# Mutating a minibinder against a four helix bundle protein

The target was a four helix bundle protein from unclassified Candidatus Peregrinibacteria.

Target sequence: MQLRPYQKLIAWKEAHALTLVIYRITAKFPDSERFGLISQMRRSGASAPTNIAEGNAKRSHRDRWCYFERASASLEELHYECLLSLDLGYLSPQEFEDCNSRIQRTSYLLTKLLASLK

Starting binder sequence: SLKELKKELEELSKKIDSIFPDLAAEVEAKKAEIAAESEEELSDTQLFDKATAALSDDEDFVAKFFEFLALILEHHALAQKYNAEKAA

The two are predicted to dock like this:
């Protein structure tokens, strides 16, 4: 049983951990957000590792770039959703700081991957 | 229909809710393993990061993780459709 190539990417590992954190912290949000912020944040979080894995499987630089850019865009959406959740009182400052730090690390690593495809 | 969409959302929620506790339990077990092997007292965040990094190399865990992601994405797509039909 061999590891898939995307499993070796630090960016994917960071996105994987972030997704688990987002799912756990959104579980305590009010039910009124079930199809709103909860759904949006979980989607944004899940999109990052999915797009990194798909992009890493592509052979052409253009296709790889497109998927990594989608992952990066999902992280920007997630950052805004985390900030909104903090402002609405759904996240503690500590929870927000953890999520923000994870988003920044994952986004930085994606920037390095995108730069390598020029 | 709204009734059909809501039923599908409930079924997806049940599937997601059945998988996440297994993922969470594996993470907690790995955290305990790492804590027992460490000479240092690690924070919960440090343990979580080390545990998820180790589990990201576990093929069975990763397969479950991607099943979980697929269900989350499917649930979101249906929730958007439900919201659109409800607003109409």
């Amino acid at each position: 049983m061999q590891l898939r190539p995307y499993q070796k990417l630090i960016a994917w590992k960071e996105a994987h951990a972030l997704t688990l954190v987002i799912y756990r912290i959104t579980a305590k949000f009010p039910d009124s957000e079930r199809f709103g912020l909860i759904s949006q944040m979980r989607r944004s979080g899940a999109s990052a590792p999915t797009n990194i894995a798909e992009g890493n499987a592509k052979r052409s630089h253009r296709d790889r770039w497109c998927y990594f850019e989608r992952a990066s865009a999902s992280l920007e959406e997630l950052h805004y959703e985390c900030l909104l959740s903090l402002d609405l009182g759904y996240l503690s400052p500590q929870e927000f700081e953890d999520c923000n730090s994870r988003i920044q690390r994952t986004s930085y690593l994606l920037t390095k991957l995108l730069a390598s495809l020029k | 229909s709204l009734k059909e969409l809501k039923k599908e959302l409930e079924e997806l929620s049940k599937k997601i809710d059945s998988i996440f506790p297994d993922l969470a339990a594996e993470v907690e077990a790995k955290k305990a393993e790492i804590a027992a092997e460490s000479e240092e007292e690690l924070s919960d965040t440090q343990l979580f990061d080390k545990a998820t990094a180790a589990l990201s190399d576990d093929e069975d865990f990763v397969a479950k993780f991607f099943e979980f992601l697929a269900l989350i994405l499917e649930h979101h797509a249906l929730a958007q459709k439900y919201n659109a039909e409800k607003a109409a």

All structures and effects on binding were computed from predicted models of the complex, not measured.

## Round 1

The starting binder received p.Phe20Ile and p.Leu73Thr, and was predicted to bind far more weakly, so neither was kept. On binder helix 1, Phe20 had lain against target Tyr23 and Arg24, whereas isoleucine reached only Tyr23. On helix 3, Leu73 had covered target Arg43 and Ala46, and threonine found no lasting partner. The hydrogen bond from binder Asp17 to target Tyr23 also disappeared. Both smaller side chains probably buried less surface, although their effects could not be separated.

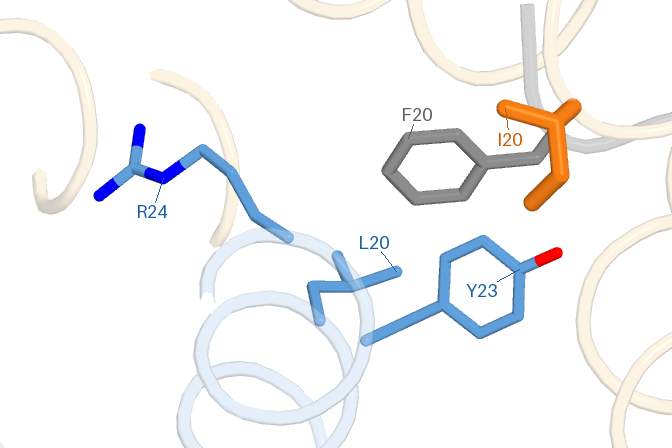
The p.Phe20Ile site, with the old side chain in gray, the new one in orange, and target Leu20, Tyr23 and Arg24 in blue. In every panel, a dashed line is a polar contact in that particular model; the discussion ignores those that don't recur across predictions.

## Round 2

With p.Phe48Ile and p.Phe68Trp, the modelled interface deteriorated sharply, and the pair was dropped. Phe48, on binder helix 2, had rested on target Ala17, Val21 and Arg102; isoleucine merely grazed Arg102. The tryptophan extended binder position 68 from target Tyr23 to Thr19 and Leu20 as well, but binder Ser56 and Asp57 lost their polar links to target Lys13. The added contacts apparently did not make up for the losses.

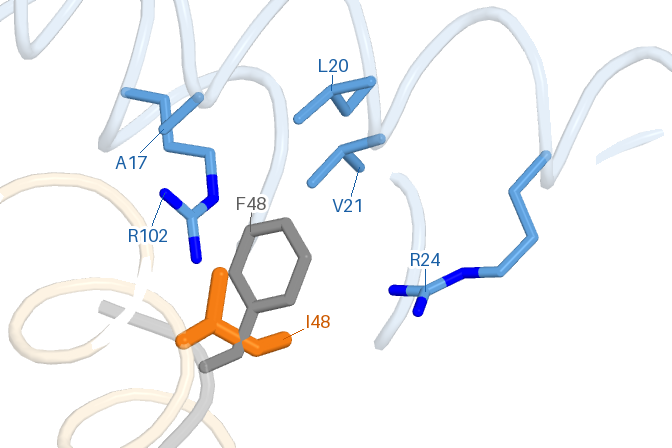
Binder p.Phe48Ile among target Ala17, Leu20, Val21, Arg24 and Arg102.

## Round 3

Combining p.Thr52Glu and p.Glu59Gly weakened predicted binding, and the starting design stayed. Binder Thr52 had only skimmed the target, while glutamate settled against target His16 and Ala17 and hydrogen bonded to the histidine. Glycine, however, gave up the contact with target Met1, and binder Ser13 lost its hydrogen bond to target Arg34. Glycine may also have loosened helix 3.

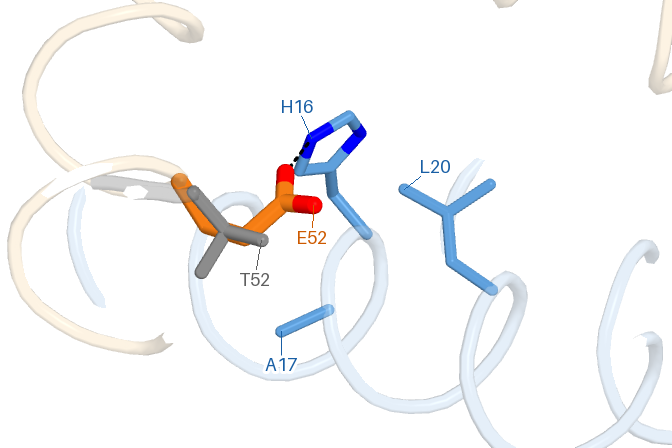
Binder p.Thr52Glu beside target His16, Ala17 and Leu20.

## Round 4

The set p.Asp49Glu, p.Ala53Glu, p.Ser56Asn and p.Phe61Leu made the modelled interface much worse and was discarded. Lengthening the binder's acid at 49 moved its salt bridge from target Arg102 to Arg105. Target Lys13 gained a salt bridge to binder Glu53, but lost the one to Asp57 and its hydrogen bonds to positions 53 and 56. Binder Leu61 fell short of target His16, which the phenylalanine had reached. The rearranged polar network may have been a poorer fit.

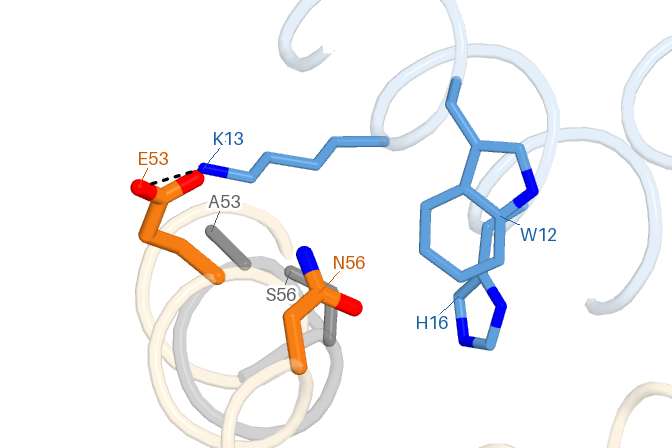
Binder p.Ser56Asn and p.Ala53Glu with target Trp12, Lys13 and His16.

## Round 5

A binder carrying p.Glu59Asp, p.Phe66Arg, p.Leu73Glu and p.His76Asp, all on helix 3, was predicted to bind much more weakly and was set aside. Its Asp59 still met target Met1. Binder Phe66 had nestled among target Tyr6, Trp12 and Ala53, where arginine offered only a hydrogen bond to Tyr6. Binder Glu73 left target Arg43 and Ala46 for a hydrogen bond to Thr50, and binder Asp76 exchanged the histidine's hydrogen bonds to target Ser39 for a salt bridge with Arg43. Placing so much charge on a largely nonpolar face plausibly cost more than the new bonds returned.

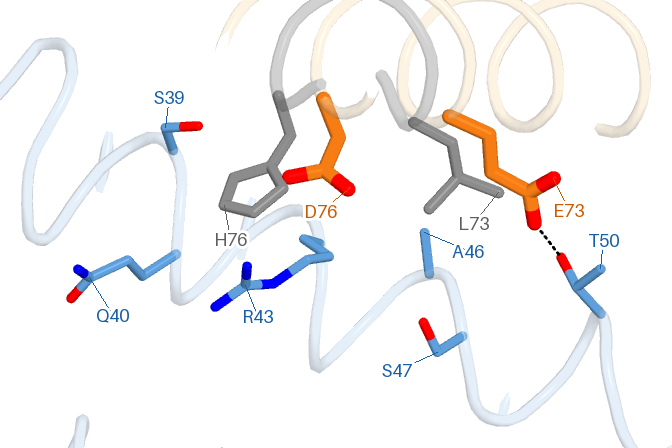
Binder p.His76Asp and p.Leu73Glu facing target Ser39, Gln40, Arg43, Ala46, Ser47 and Thr50.

## Round 6

After p.Phe20Val and p.Asp57Glu, the modelled interface deteriorated, and neither was retained. Binder Glu57 preserved the salt bridge to target Lys13 but no longer touched Leu3. Binder Val20 behaved like the earlier isoleucine: it held target Tyr23 and lost Arg24, and the hydrogen bond from binder Asp17 to Tyr23 vanished again. The repetition suggested that short, branched side chains filled this site poorly.

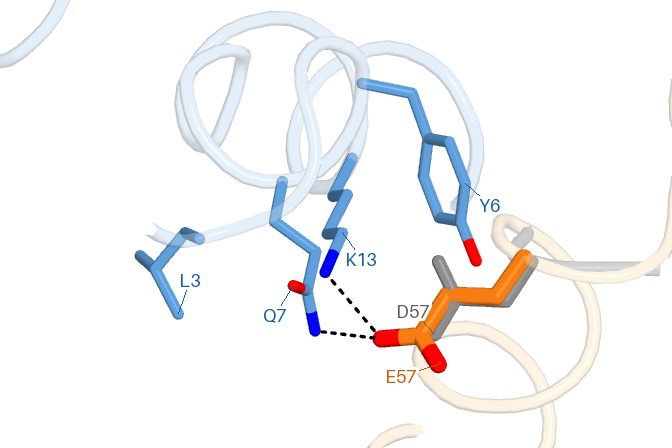
Binder p.Asp57Glu near target Leu3, Tyr6, Gln7 and Lys13.

## Round 7

On its own, p.Val27Ile left predicted binding essentially unchanged and was not adopted. Either side chain on binder helix 1 only brushed target Leu20, so the extra carbon presumably had little to bury against.

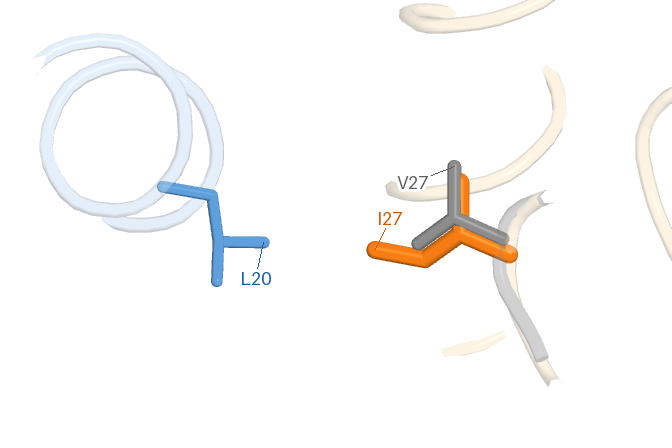
Binder p.Val27Ile and target Leu20.

## Round 8

With p.Phe48Tyr alone, the modelled interface improved, giving a new best design so far. The ring kept its seat on target Ala17, Val21 and Arg102, and the added hydroxyl hydrogen bonded to the backbone of Ala17. Binder Thr52 also closed onto that alanine, although binder Ser13 lost its bond to target Arg34. The gain most likely came from adding a polar anchor while preserving the aromatic packing.

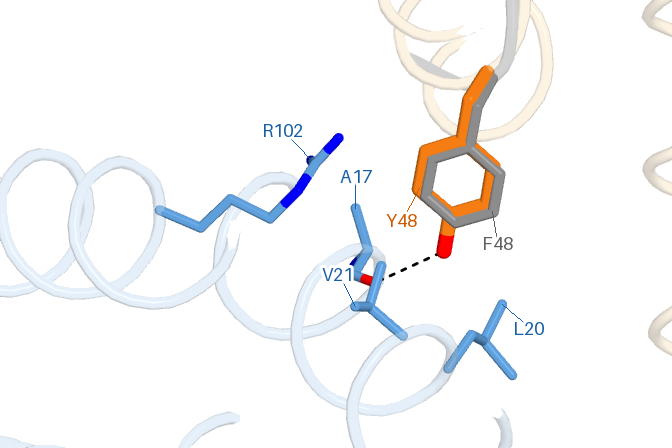
Binder p.Phe48Tyr among target Ala17, Leu20, Val21 and Arg102.

## Round 9

Adding p.Phe65Ile to the Tyr48 design made no appreciable difference to predicted binding, and phenylalanine stayed. Binder Phe65 had spanned target Trp12, His16, Thr19, Leu20 and Pro49, while isoleucine retained just His16 and Leu20. New polar links, from binder Asp49 to target Arg105 and binder Ser56 to target His16, may have compensated, but the contacts did not fully explain this tolerance.

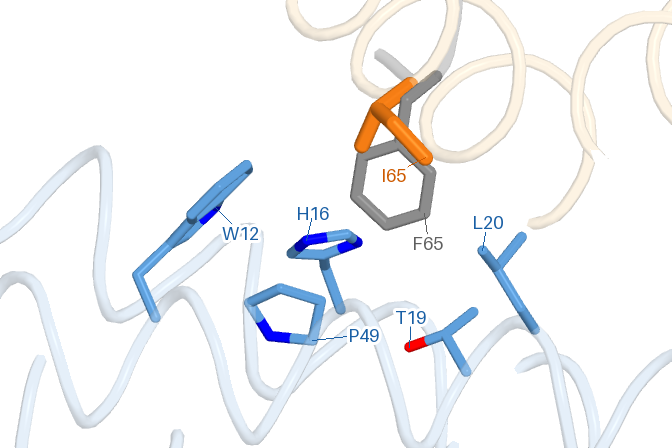
Binder p.Phe65Ile surrounded by target Trp12, His16, Thr19, Leu20 and Pro49.

## Round 10

The binder with p.Lys6Tyr and p.Ala79Val was predicted to bind more tightly, and both were carried forward. Binder Lys6 had hardly engaged target Arg34, a like charge. Tyrosine hydrogen bonded to that arginine and lay against both it and Phe35, in a target loop. From binder helix 3, Val79 maintained the contact with Phe35 and added target Ser39. Although binder His75 slipped off Phe35, the pair seemed to enclose this patch better; either mutation could have supplied the benefit.

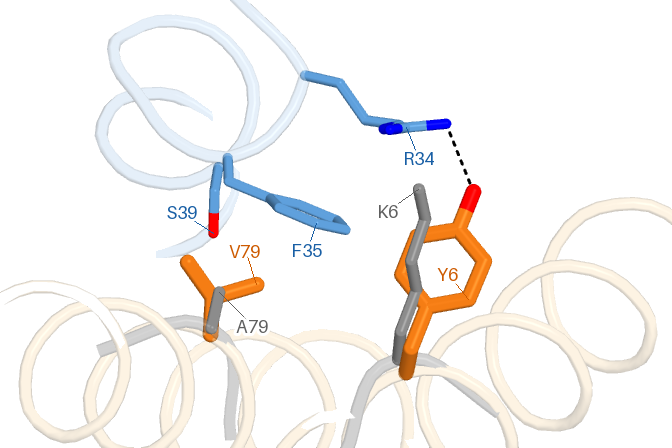
Binder p.Ala79Val and p.Lys6Tyr around target Arg34, Phe35 and Ser39.

## Round 11

Together, p.Leu9Gly, p.Ser18Gly, p.Pro21Ala and p.Leu69Ala improved the modelled interface, and all joined the best design so far. Their own contacts did not explain this. Binder Gly9 lost target Phe35, binder Ala69 gave up close packing with target Ala46 and Pro49, and positions 18 and 21 had no persistent target contact before or after. Elsewhere, binder Leu23 and Phe68 gained contact with target Leu20. Removing a proline from helix 1, or trimming bulk, may have let the helices settle differently.

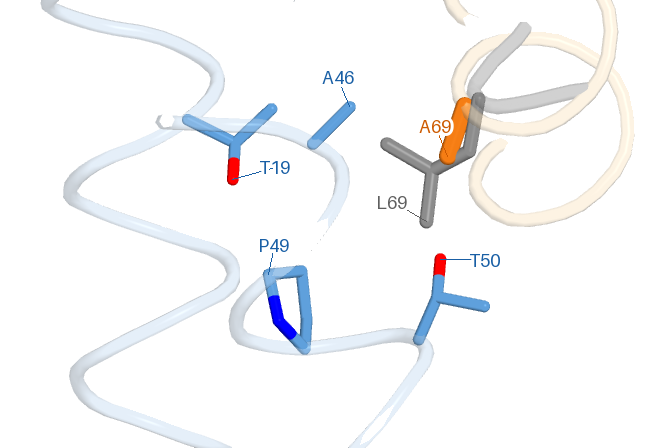
Binder p.Leu69Ala opposite target Thr19, Ala46, Pro49 and Thr50.

## Round 12

The single mutation p.Asp49Phe weakened predicted binding and was rejected. Binder Asp49 had formed a salt bridge with target Arg102. Phenylalanine spread across target Glu14, Arg102 and Arg105, but a nonpolar ring was apparently a poor substitute for a counterion on such a charged patch.

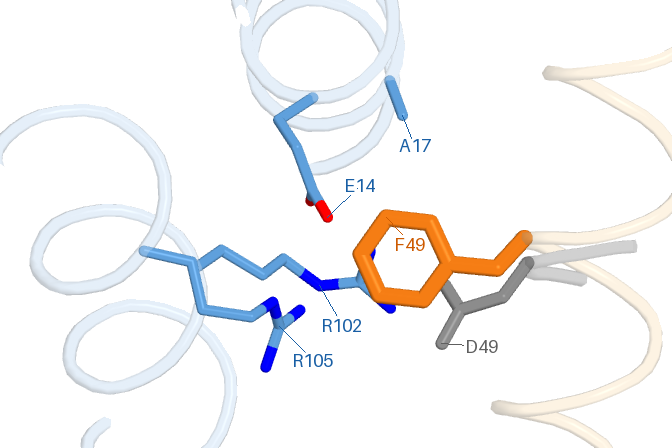
Binder p.Asp49Phe with target Glu14, Ala17, Arg102 and Arg105.

## Round 13

With p.Glu10Lys and p.His75Trp, the modelled interface held about level, and neither was taken up. Binder Glu10 had by now formed a salt bridge with target Arg34, which the charge reversal removed. Binder His75 had scarcely reached target Ser39, whereas tryptophan leaned on both Ser39 and Arg42. A loss and a gain may have cancelled, or both may have mattered little.

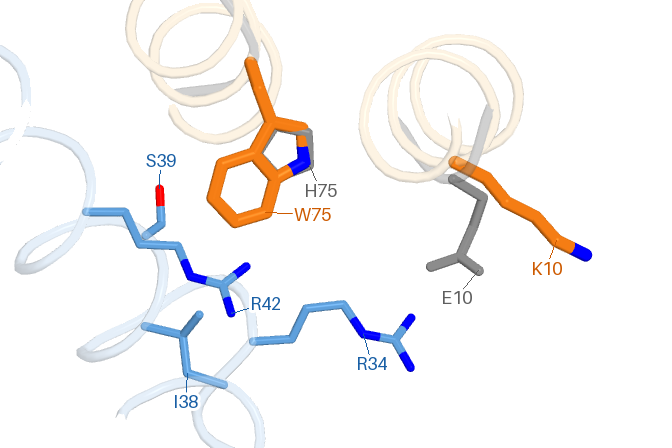
Binder p.His75Trp and p.Glu10Lys near target Arg34, Ile38, Ser39 and Arg42.

## Round 14

The variant with p.Phe20Met, p.Ser56Thr, p.Leu73Tyr and p.Asn83Ile was predicted to bind more weakly and went no further. Binder Met20 held target Leu20 and Tyr23 but lost Arg24, while binder Thr56 sat against target Trp12 and Lys13 as serine had. Binder Tyr73 traded target Arg43 for Ser47. Isoleucine could not reproduce the hydrogen bond from binder Asn83 to the backbone of target Phe35, and the salt bridge between binder Asp57 and target Lys13 also broke. Any of these losses could have contributed.

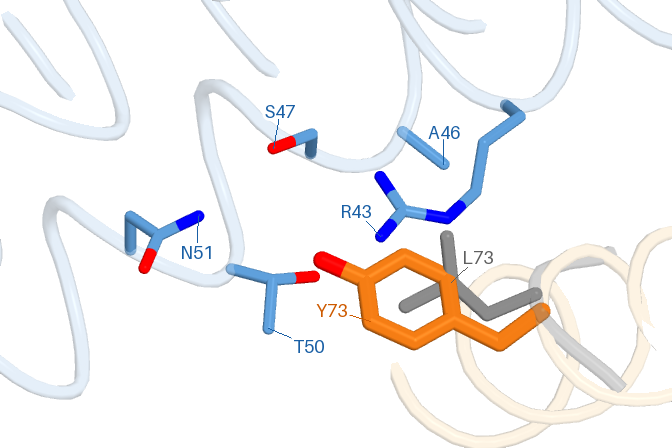
Binder p.Leu73Tyr alongside target Arg43, Ala46, Ser47, Thr50 and Asn51.

## Round 15

Under p.Thr52Asn, p.Asp57His, p.Val62Phe and p.Phe68Tyr, the modelled interface deteriorated greatly, and the set was abandoned. Binder Asn52 gained a hydrogen bond to target His16, while Phe62 and Tyr68 kept their predecessors' partners, target Trp12 for the former and Leu20 and Tyr23 for the latter. Binder His57 lost the salt bridge to target Lys13, and binder Leu23 came away from target Leu20. The missing charge pair was a plausible cause, though the contacts hardly accounted for so large a decline.

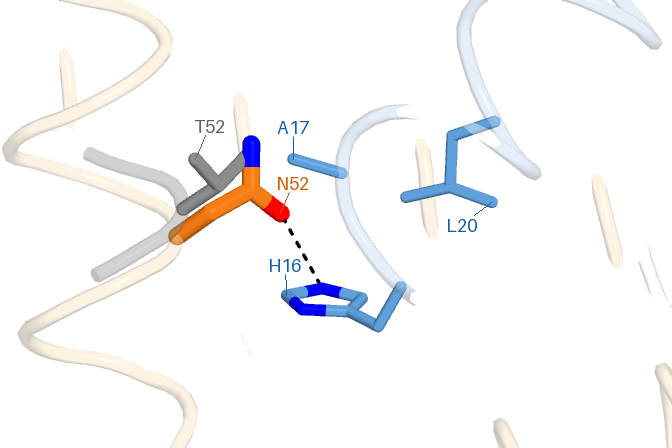
Binder p.Thr52Asn beside target His16, Ala17 and Leu20.

## Round 16

Introducing p.Phe20Tyr, p.Ser56Ala, p.Phe66Arg and p.His76Asp left predicted binding about the same, so the best design so far stood. Binder Tyr20 preserved the ring's contacts with target Leu20, Tyr23 and Arg24, and binder Ala56 still met target Trp12 and Lys13. Binder Arg66 lost target Trp12, while binder Asp76 paired with target Arg43 and this time hydrogen bonded to Ser39 too. These last two mutations had also appeared in round 5, so that decline probably depended on their companions or on the earlier background.

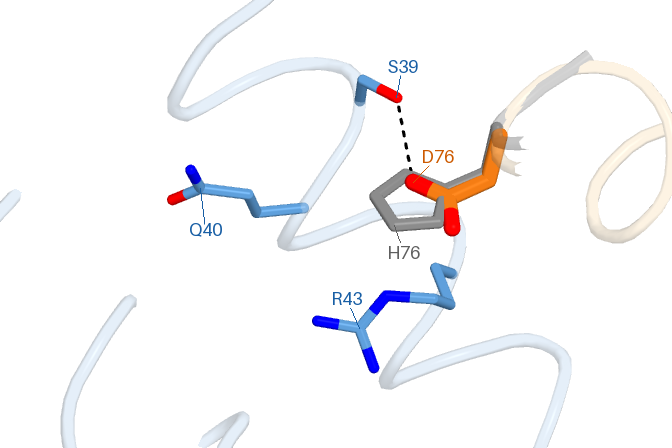
Binder p.His76Asp facing target Ser39, Gln40 and Arg43.

## Round 17

With only p.Asp49Leu, the binder was predicted to bind more weakly, and aspartate remained. Leucine forfeited the salt bridge to target Arg102 and made only glancing contact with it, Glu14 and Arg105. Together with the phenylalanine result, this pointed to the carboxylate as the useful feature at binder position 49.

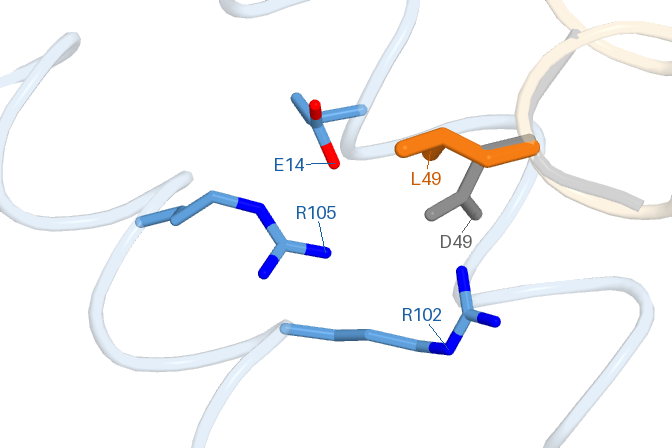
Binder p.Asp49Leu with target Glu14, Arg102 and Arg105.

## Round 18

The modelled interface was largely indifferent to p.Phe61Glu, which was not kept. In this background binder Phe61 lay at the fringe of target His16 and Leu20, and glutamate made no sustained contact, so there was probably little to lose. Binder Ser56 also drew away from target Lys13 without evident cost.

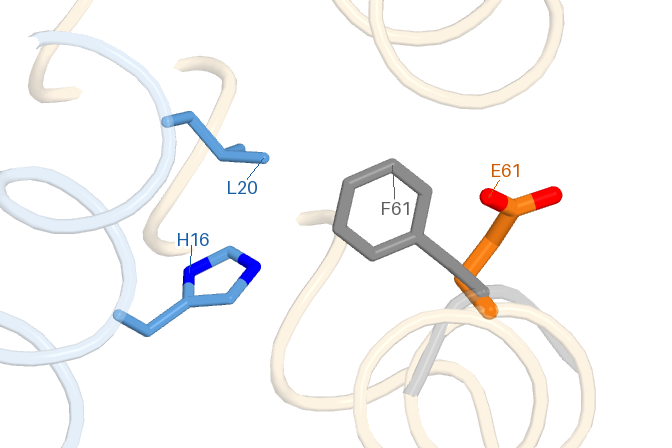
Binder p.Phe61Glu near target His16 and Leu20.

## The final design and what the target wants

The best design overall came from round 11 and was predicted to bind far more tightly than the start, with a confidently modelled interface. It carried p.Lys6Tyr, p.Leu9Gly, p.Ser18Gly, p.Pro21Ala, p.Phe48Tyr, p.Leu69Ala and p.Ala79Val.

Final binder sequence: SLKELYKEGEELSKKIDGIFADLAAEVEAKKAEIAAESEEELSDTQLYDKATAALSDDEDFVAKFFEFAALILEHHALVQKYNAEKAA

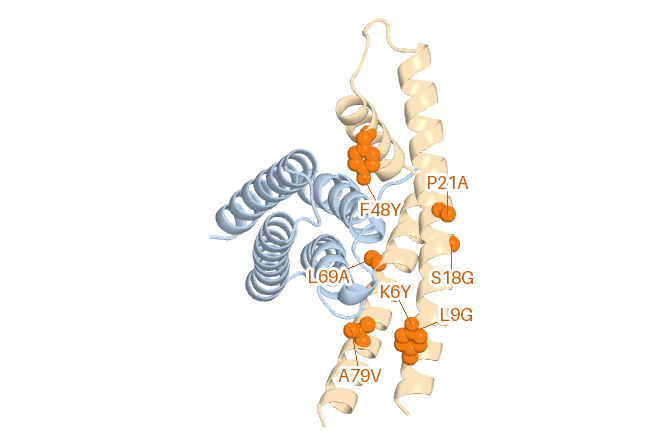
The whole final complex, with the target in pale blue, the binder in pale orange and side chains that differ from the start as orange spheres.

The predictions favored a nonpolar centre, with binder Phe20, Phe65, Phe68, Ile72 and Leu73 covering the target surface around Trp12, Leu20, Tyr23 and Ala46. Binder position 20 seemed to want an aromatic ring that reached target Arg24, and position 73 a leucine, although neither was tested alone.

The clearest preferences lay on binder helix 2: a tyrosine at 48, able both to pack and to hydrogen bond to the backbone of target Ala17, and an aspartate at 49 opposite target Arg102. Less directly, the predictions supported binder Asp57 opposite target Lys13. Around target Arg34, Phe35 and Ser39, they favored binder Tyr6 and Val79 together, with hydrogen bonding side chains at 76 and 83.

Binder positions 27, 61 and even 65 tolerated the single replacements tried. The predictions disfavored nonpolar residues at 49, and combinations that removed the ring at 20 or 48 or broke the salt bridge at 57, even when these made new contacts elsewhere.